A nanobody against a Mycolicibacterium DUF306 protein

The binder covered a stretch of strands and their adjoining loops on a DUF306 domain-containing protein from Mycolicibacterium, a surface where hydrophobic side chains lay among lysines and glutamates. Structures and effects on binding were all computed, and none was measured.

The target sequence, possibly one domain of the protein: MVAAAAVFAGTATVLAGPVTADADLSGTYAVTWDLSQATALKNPEVKNERWTVTPCGAGCADVKPDKGIAGQMHLVDGRWEMTRTATLMNCNPGQPDQTTTTSIDAATLEGTQRTEVHCAGKSYEGPISLVKA

The starting nanobody, numbered sequentially rather than by an antibody scheme: EVQLLESGGGLVQPGGSLRLSCAASGRTDDIYSMAWFRQAPGKERELVSEISRSGSTDYADSVKGRFTISRDNSKNTLYLQMNSLKPEDTAVYYCNALLLYGVDPFFYWGQGTLVTVSS

Co-folded model of the target and the binder:
Amino acid sequence: MVAAAAVFAGTATVLAGPVTADADLSGTYAVTWDLSQATALKNPEVKNERWTVTPCGAGCADVKPDKGIAGQMHLVDGRWEMTRTATLMNCNPGQPDQTTTTSIDAATLEGTQRTEVHCAGKSYEGPISLVKA
Amino acid sequence: EVQLLESGGGLVQPGGSLRLSCAASGRTDDIYSMAWFRQAPGKERELVSEISRSGSTDYADSVKGRFTISRDNSKNTLYLQMNSLKPEDTAVYYCNALLLYGVDPFFYWGQGTLVTVSS
């Protein structure tokens, strides 16, 4: 009875597996950022790192990369989204030097990442994908 | 972490020349490209010239033919040869390094070196 009501919608949220529309974002992922078509780069680049991802509540995932900047993803309308900032050399007082926005489809774990470098007027954008390791 | 230290700025007459240097230290193996930016009083910081790891160069239109960027990878040092200097070249010149490390670009900046072109 209660179960039927709740339900189950919510509680049927057994976090089952990766790479489905209902999959939790949790565990270790190989991350690929494809900059081969990015116009701000003279030479094609495809970058890789590893993310350790830990749930932080419903629709929330803490991202700890092995190389890059840590952040927190939130599930919004079927997409995991994250904004990360850095202030490396204070070129823009009172504001971050760069902002990275990541948005990936929760079912496919594919999407787009864009980094804006505010004081240089440059941006780097390309496909990003996660594959559970 | 990359540290950048610029030198070579100063006061010069119109038509004169200066050579800027930028010594990079720290995690220099991850540097994808280096660049010179400049910022005149009351203006936004602008790209002057960039050189990639492979040696590809690019220049702002306002400095083409007058400035030459070069890099000595064995010394991790970036250079800017500035010839035929004009008063509008007056600015603080900043060294910049782009590191592509993992899936985040990192931009490191030096503290800048002042170039003044006036009679």
């Amino acid at each position: 009875m209660v179960a039927a009501a709740a339900v189950f919608a919510g509680t049927a949220t057994v976090l089952a597996g990766p790479v489905t529309a209902d999959a939790d974002l949790s565990g270790t992922y190989a991350v690929t950022w494809d900059l081969s078509q990015a116009t701000a780069l003279k030479n094609p680049e495809v970058k890789n790192e590893r993310w350790t991802v830990t749930p932080c509540g419903a629709g929330c995932a803490d991202v700890k990369p092995d190389k890059g900047i840590a952040g927190q993803m939130h599930l919004v309308d079927g997409r995991w989204e994250m904004t990360r900032t850095a202030t490396l050399m204070n070129c823009n007082p009172g504001q971050p030097d760069q902002t990275t926005t990541t948005s990936i489809d929760a079912a496919t774990l594919e999407g787009t990442q864009r980094t804006e470098v505010h004081c240089a007027g440059k941006s780097y954008e390309g496909p990003i994908s996660l594959v559970k390791a | 972490e990359v540290q950048l230290l610029e030198s070579g700025g100063g006061l010069v007459q119109p038509g004169g020349s200066l050579r800027l240097s930028c010594a990079a230290s720290g995690r220099t193996d991850d540097i994808y490209s280096m660049a010179w930016f400049r910022q005149a009083p009351g203006k936004e910081r602008e790209l002057v010239s960039e050189i990639s790891r492979s040696g590809s160069t690019d220049y702002a239109d306002s400095v083409k033919g007058r400035f030459t960027i070069s890099r000595d990878n064995s010394k991790n040092t970036l250079y800017l040869q500035m010839n035929s200097l004009k008063p509008e070249d007056t600015a603080v010149y900043y060294c910049n390094a782009l590191l592509l490390y993992g899936v985040d670009p990192f931009f490191y900046w030096g503290q800048g070196t002042l170039v003044t072109v006036s009679s």

In the starting model, CDR1 and CDR2 met the target loop around K42 and N43, and the binder's E50 formed a salt bridge with target K122. CDR3 lay across the strands, while framework residues F37 and W109 rested against target A120. Each design was built on the best so far, the baseline, and compared with it.

The first design swapped S to E at position 56 and G to H at position 102. In CDR2, S56 had leaned on target K42; in CDR3, G102 had only grazed target K47, N48, E49 and K67. With both swaps, the complex was predicted to form far less readily. No reliable pose emerged. A glutamate beside a lysine seemed reasonable chemistry, so I suspected the histidine, since glycine allows tight turns and close approaches, but the two were not separated.

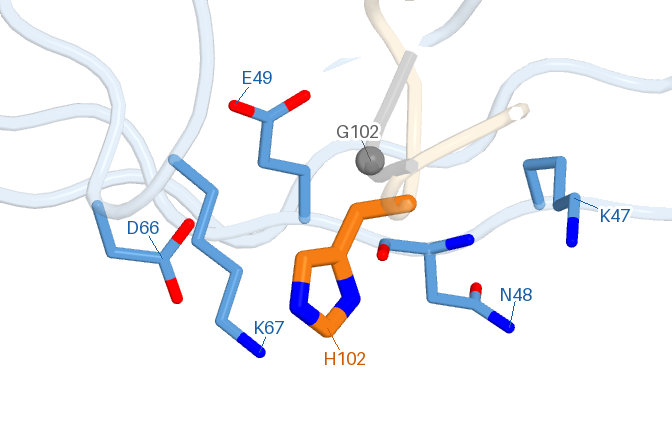
G to H at position 102 near target K47, N48, E49, D66 and K67, with the old side chain gray, the new one orange and target residues blue. Each close-up shows one of several predicted models, with close polar atoms joined by dashes; the text counts only contacts that most of the models share.

Next came D to S at position 29, a CDR1 site with no lasting target contact. In this binder, the swap did not appreciably alter predicted binding. The serine found no partner either, as expected outside the interface. Elsewhere, the binder's F106 lost touch with target L88, apparently at little cost.

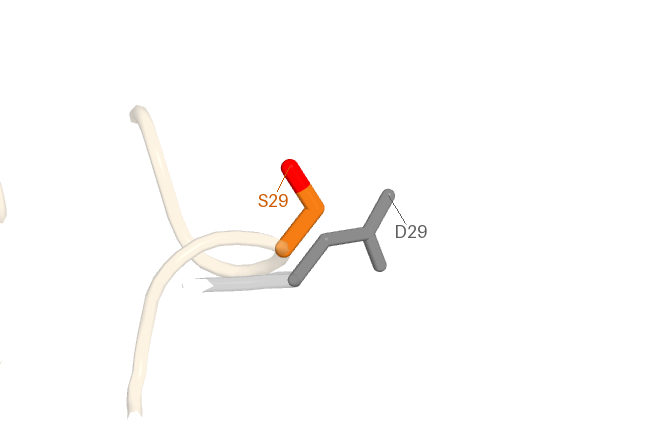
D to S at position 29, with no target residue near enough to draw.

Another design paired Y to Q at position 101 with D to M at position 104, both in CDR3. Y101 had rested on target K67. D104 had lain against target G68 and I69, hydrogen-bonded to the I69 backbone and formed a salt bridge with R84, though it also sat near the like charge of E49. What the pair did, basically, was leave modelled binding as it was. The glutamine only brushed target K47, N48 and K67, while the methionine packed against I69, R84 and T100. New packing and relief from repulsion may have offset the lost polar bonds. The baseline was kept.

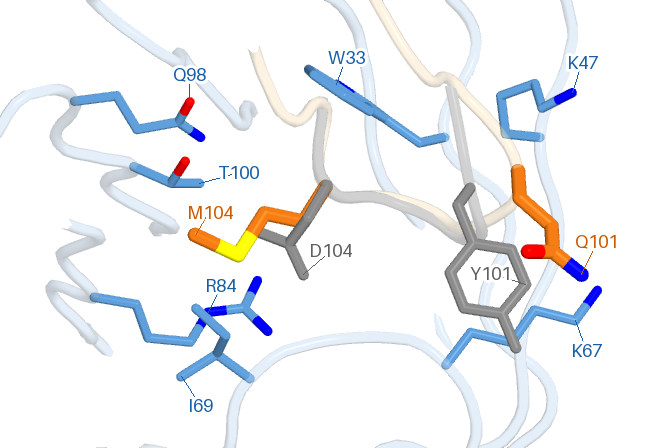
Y to Q at position 101 and D to M at position 104, with target W33, K47, K67, I69, R84, Q98 and T100.

Further along CDR3 came P to L at position 105 and F to G at position 106. P105 had sat on target W33 and T115, its backbone hydrogen-bonded to Q98, and F106 had covered target I69 and L88. Placed in the baseline, these swaps shifted predicted binding unfavorably. The model could not place the binder with confidence. Removing both a rigid proline and an aromatic ring could have loosened the loop and uncovered a hydrophobic patch, though neither swap could be blamed individually.

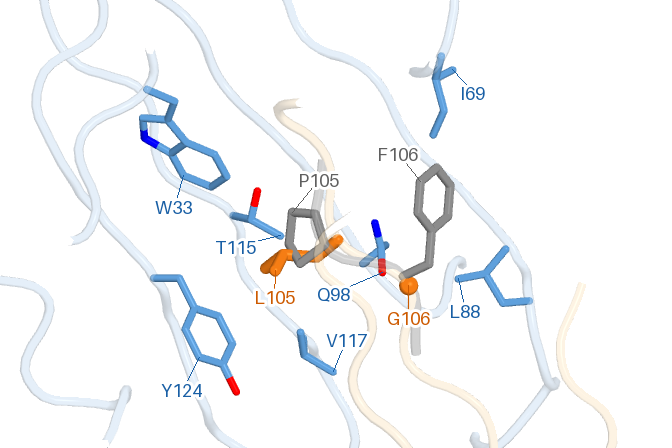
P to L at position 105 and F to G at position 106, with target W33, I69, L88, Q98, T115, V117 and Y124.

D to L at position 104 was then tried alone, replacing the aspartate that bridged to target R84 and bonded to the I69 backbone. Once leucine was in the sequence, computed affinity was essentially unchanged, and the aspartate stayed. Leucine packed against target G68, I69, R84 and T100. As with methionine, the salt bridge looked dispensable, perhaps because an acid between target R84 and E49 was both attracted and repelled.

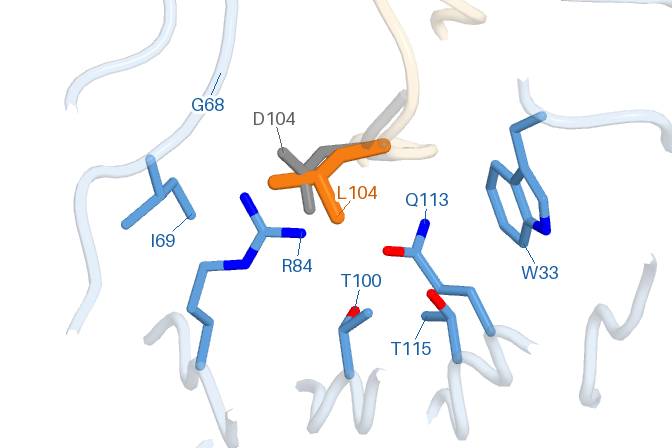
D to L at position 104, with target W33, G68, I69, R84, T100, Q113 and T115.

The next design combined Y to N at position 32, in CDR1, with F to T at position 107, in CDR3. Y32 had lain against target L41, N43 and E45, hydrogen-bonding to the backbone of K42 and N43. F107 had touched target V117 and Y124. For this variant, binding was expected to be stronger than the baseline's, and both swaps were carried forward.

The asparagine kept contact with target N43 and its backbone and added a hydrogen bond to E45; the threonine retained V117. The binder's E50 and S52 now met target K42, and its V103 reached target W51, while its S54 and D58 let go of target N43 and K42, respectively. Smaller side chains may have let the binder settle differently, but the credit belonged to the pair.

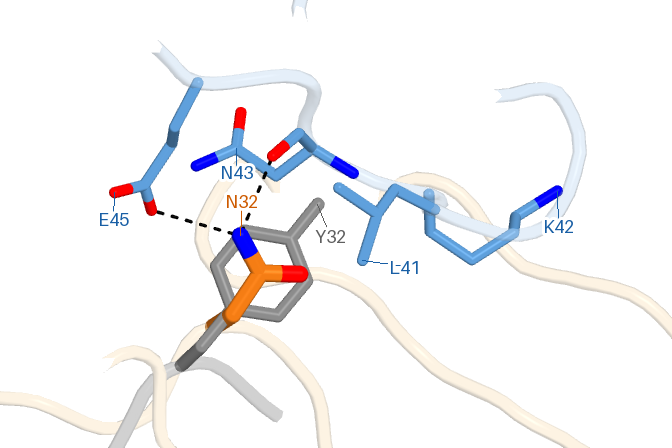
Y to N at position 32, with target L41, K42, N43 and E45.

On the new baseline came Y to F at position 101 and G to K at position 102. The tyrosine had touched target K67, and the glycine had skimmed K47, N48, E49 and K67. With these swaps, the complex was predicted to form much less readily. There was no trustworthy pose to inspect. Since position 101 had already accepted glutamine, losing the glycine seemed the likelier cause, with the added liability of a positive charge near two target lysines.

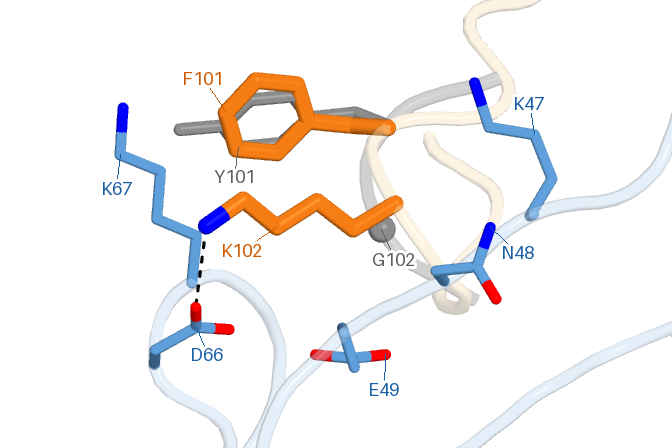
Y to F at position 101 and G to K at position 102, with target K47, N48, E49, D66 and K67.

In CDR2, T to A at position 57 changed a residue that had scarcely reached target K42. In this binder, the swap made no real difference to computed binding and was not kept. Alanine made no stable contact, and the binder's P105 lost its contact with target Y124. Position 57 was probably too peripheral to matter much.

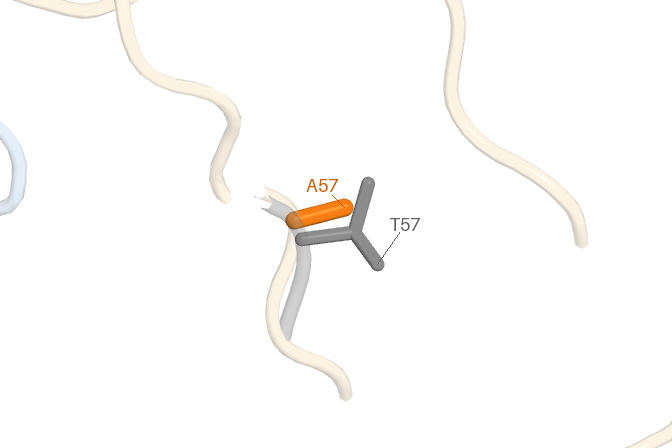
T to A at position 57, with no target residue within drawing range.

L to I at position 100 altered a CDR3 residue nestled among target L35, L41, E45 and K47, with its backbone hydrogen-bonded to K47. What this swap did was leave predicted binding about level, so leucine remained. Isoleucine kept target L41, K47 and the hydrogen bond but lost L35 and E45, while the binder's N32 picked up target L41. Either branched hydrophobe seemed adequate here.

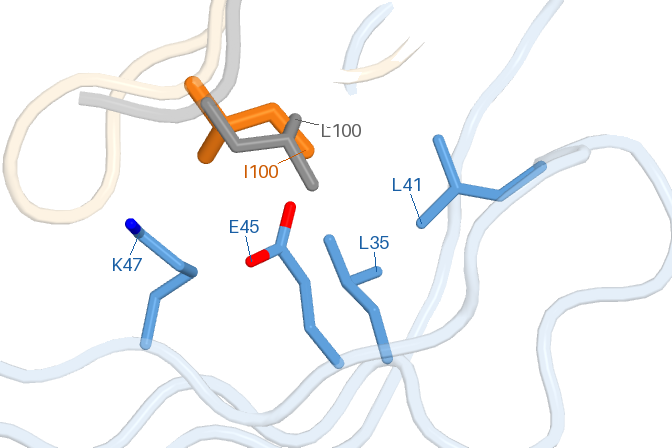
L to I at position 100, with target L35, L41, E45 and K47.

Y to I at position 101 replaced the ring lying on target K67. Placed in the baseline, it left modelled binding where it was and was not adopted. Isoleucine rested on the same lysine. Together with the glutamine result, this suggested that the site needed neither a ring nor its hydroxyl.

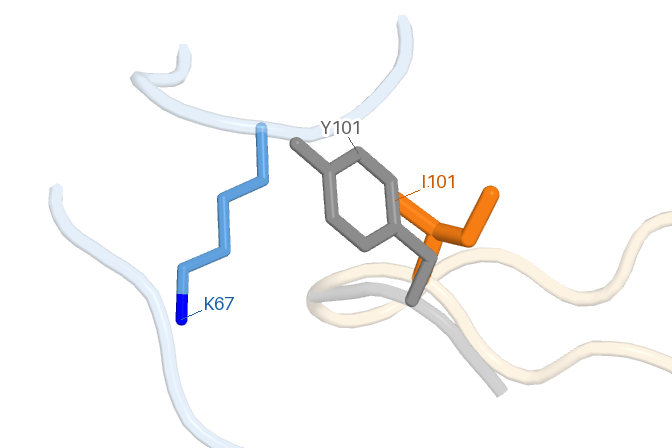
Y to I at position 101, with target K67.

The following design had N to Y at position 32 and G to Y at position 102. N32 had hydrogen-bonded to target E45 and the N43 backbone, and G102 had sat just off target K47, N48, E49 and K67. Once both tyrosines were in, predicted affinity was far lower. The binder had no dependable placement. Tyrosine at 32 had been accommodated in the starting design, so suspicion again fell on position 102, where a large side chain may simply not have fitted.

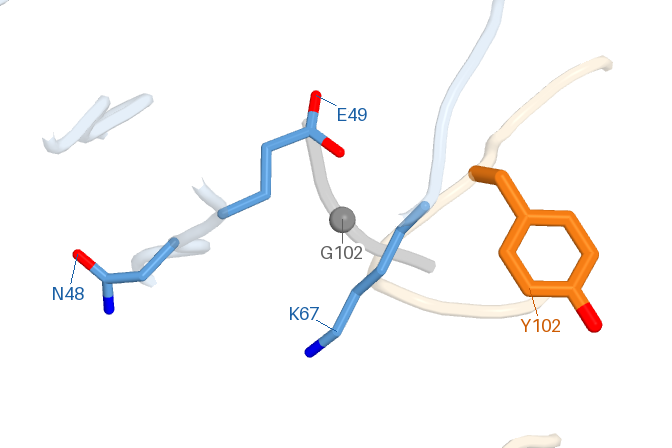
G to Y at position 102, with the variant laid onto the earlier design's pose beside target N48, E49 and K67.

Then came V to S at position 103 with F to K at position 106. V103 had tucked against target V31, W33, K47, N48, E49 and W51, its backbone hydrogen-bonded to Q113, and F106 had lain on target I69 and L88. For this variant, binding was expected to be much weaker than the baseline's. No convincing pose was found. Both swaps put polar groups against hydrophobic surface, and either could have been responsible.

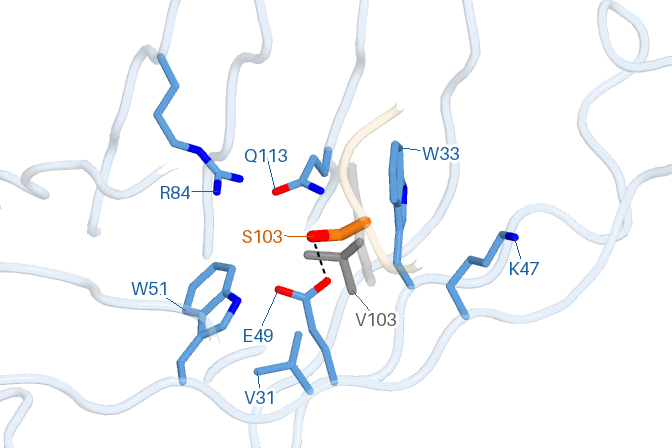
V to S at position 103, with target V31, W33, K47, E49, W51, R84 and Q113.

Y to W at position 101 was paired with V to D at position 103, changing the contact with target K67 and the valine seated by target W33 and W51. With both swaps, the complex was predicted to form far less readily. The pose was again unresolved. Burying a carboxylate among tryptophans and beside target E49 would be costly, making the aspartate my main suspect, although the added bulk at 101 could not be excluded.

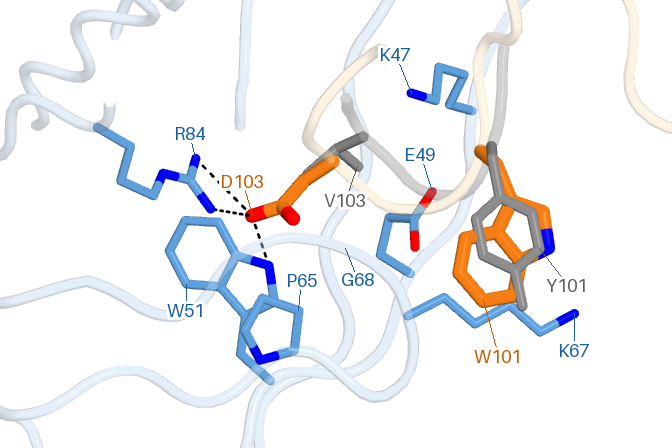
Y to W at position 101 and V to D at position 103, with target K47, E49, W51, P65, K67, G68 and R84.

N to K at position 32 replaced the amide that bonded to target E45 and the N43 backbone. In this binder, that single swap sharply reduced predicted binding. It left no confident model of the complex. Lysine might have paired with target E45, but this loop had accepted two neutral hydrogen-bonding residues of different sizes, so I inferred that a positive charge near target K42 was the more likely problem.

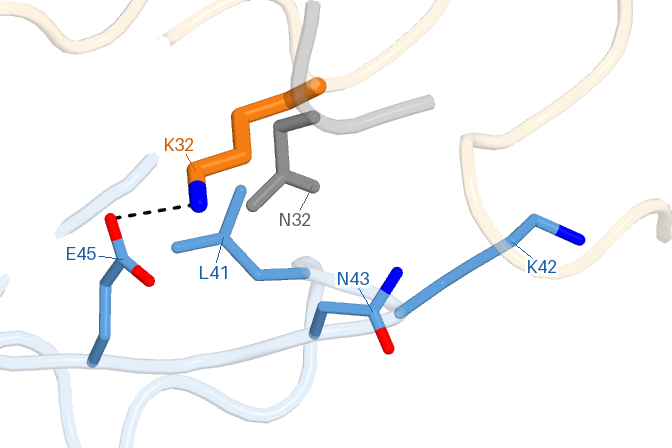
N to K at position 32, with target L41, K42, N43 and E45.

P to I at position 105 changed the residue sitting on target W33, T115 and Y124, with a backbone hydrogen bond to Q98. What it did, basically, was boost predicted binding, and it was kept. Isoleucine preserved those contacts. Elsewhere, the binder's S33 gained target K42, and its L100 lost the backbone bond to target K47. The contacts alone did not explain the gain, though isoleucine may have filled the site better. Proline was evidently not required, which pointed toward the loss of F106 in the earlier leucine and glycine design.

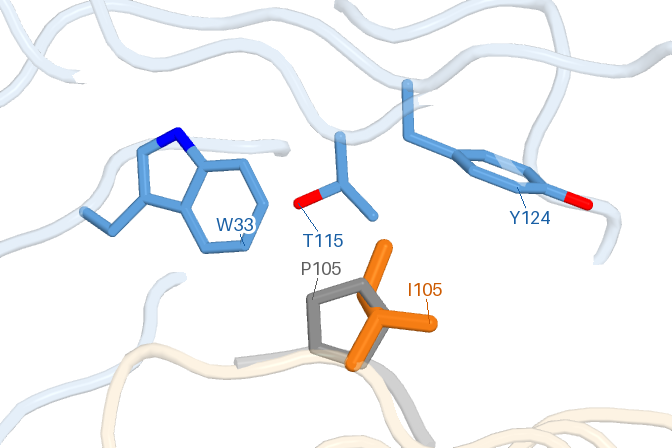
P to I at position 105, with target W33, T115 and Y124.

That design was the best overall, carrying Y to N at position 32, P to I at position 105 and F to T at position 107. Its predicted binding was far better than the start's, although confidence in the modelled interface was only moderate.

Its sequence: EVQLLESGGGLVQPGGSLRLSCAASGRTDDINSMAWFRQAPGKERELVSEISRSGSTDYADSVKGRFTISRDNSKNTLYLQMNSLKPEDTAVYYCNALLLYGVDIFTYWGQGTLVTVSS

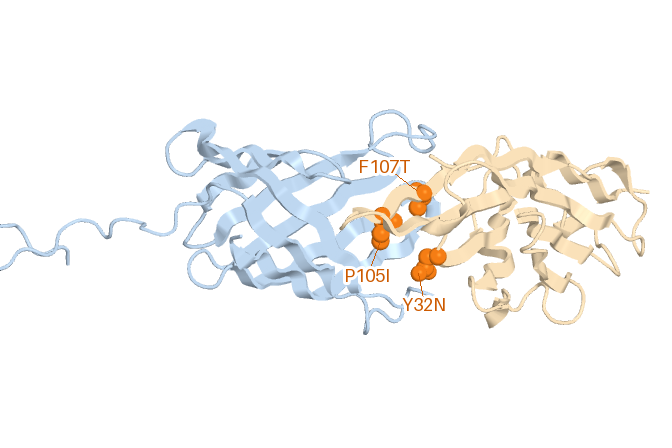
The whole final complex, with the target pale blue, the binder pale orange and side chains differing from the start as orange spheres.

For this target, the predictions favored a largely hydrophobic CDR3: leucine or isoleucine at 100 by target L41, valine at 103 against target W33 and W51, isoleucine at 105 on target W33, T115 and Y124, and phenylalanine at 106 on target I69. They also favored a neutral hydrogen-bonding residue at 32, with asparagine there and threonine at 107 supported as a pair. The binder's F37, E50, L98 and W109 held their contacts but were never varied. Positions 29, 57, 101 and 104 offered some freedom.

The clearest thing to avoid was lysine at 32. The predictions also argued against bulky replacements for glycine at 102, polar residues at 103 and loss of the ring at 106, although each of those warnings rested on paired swaps.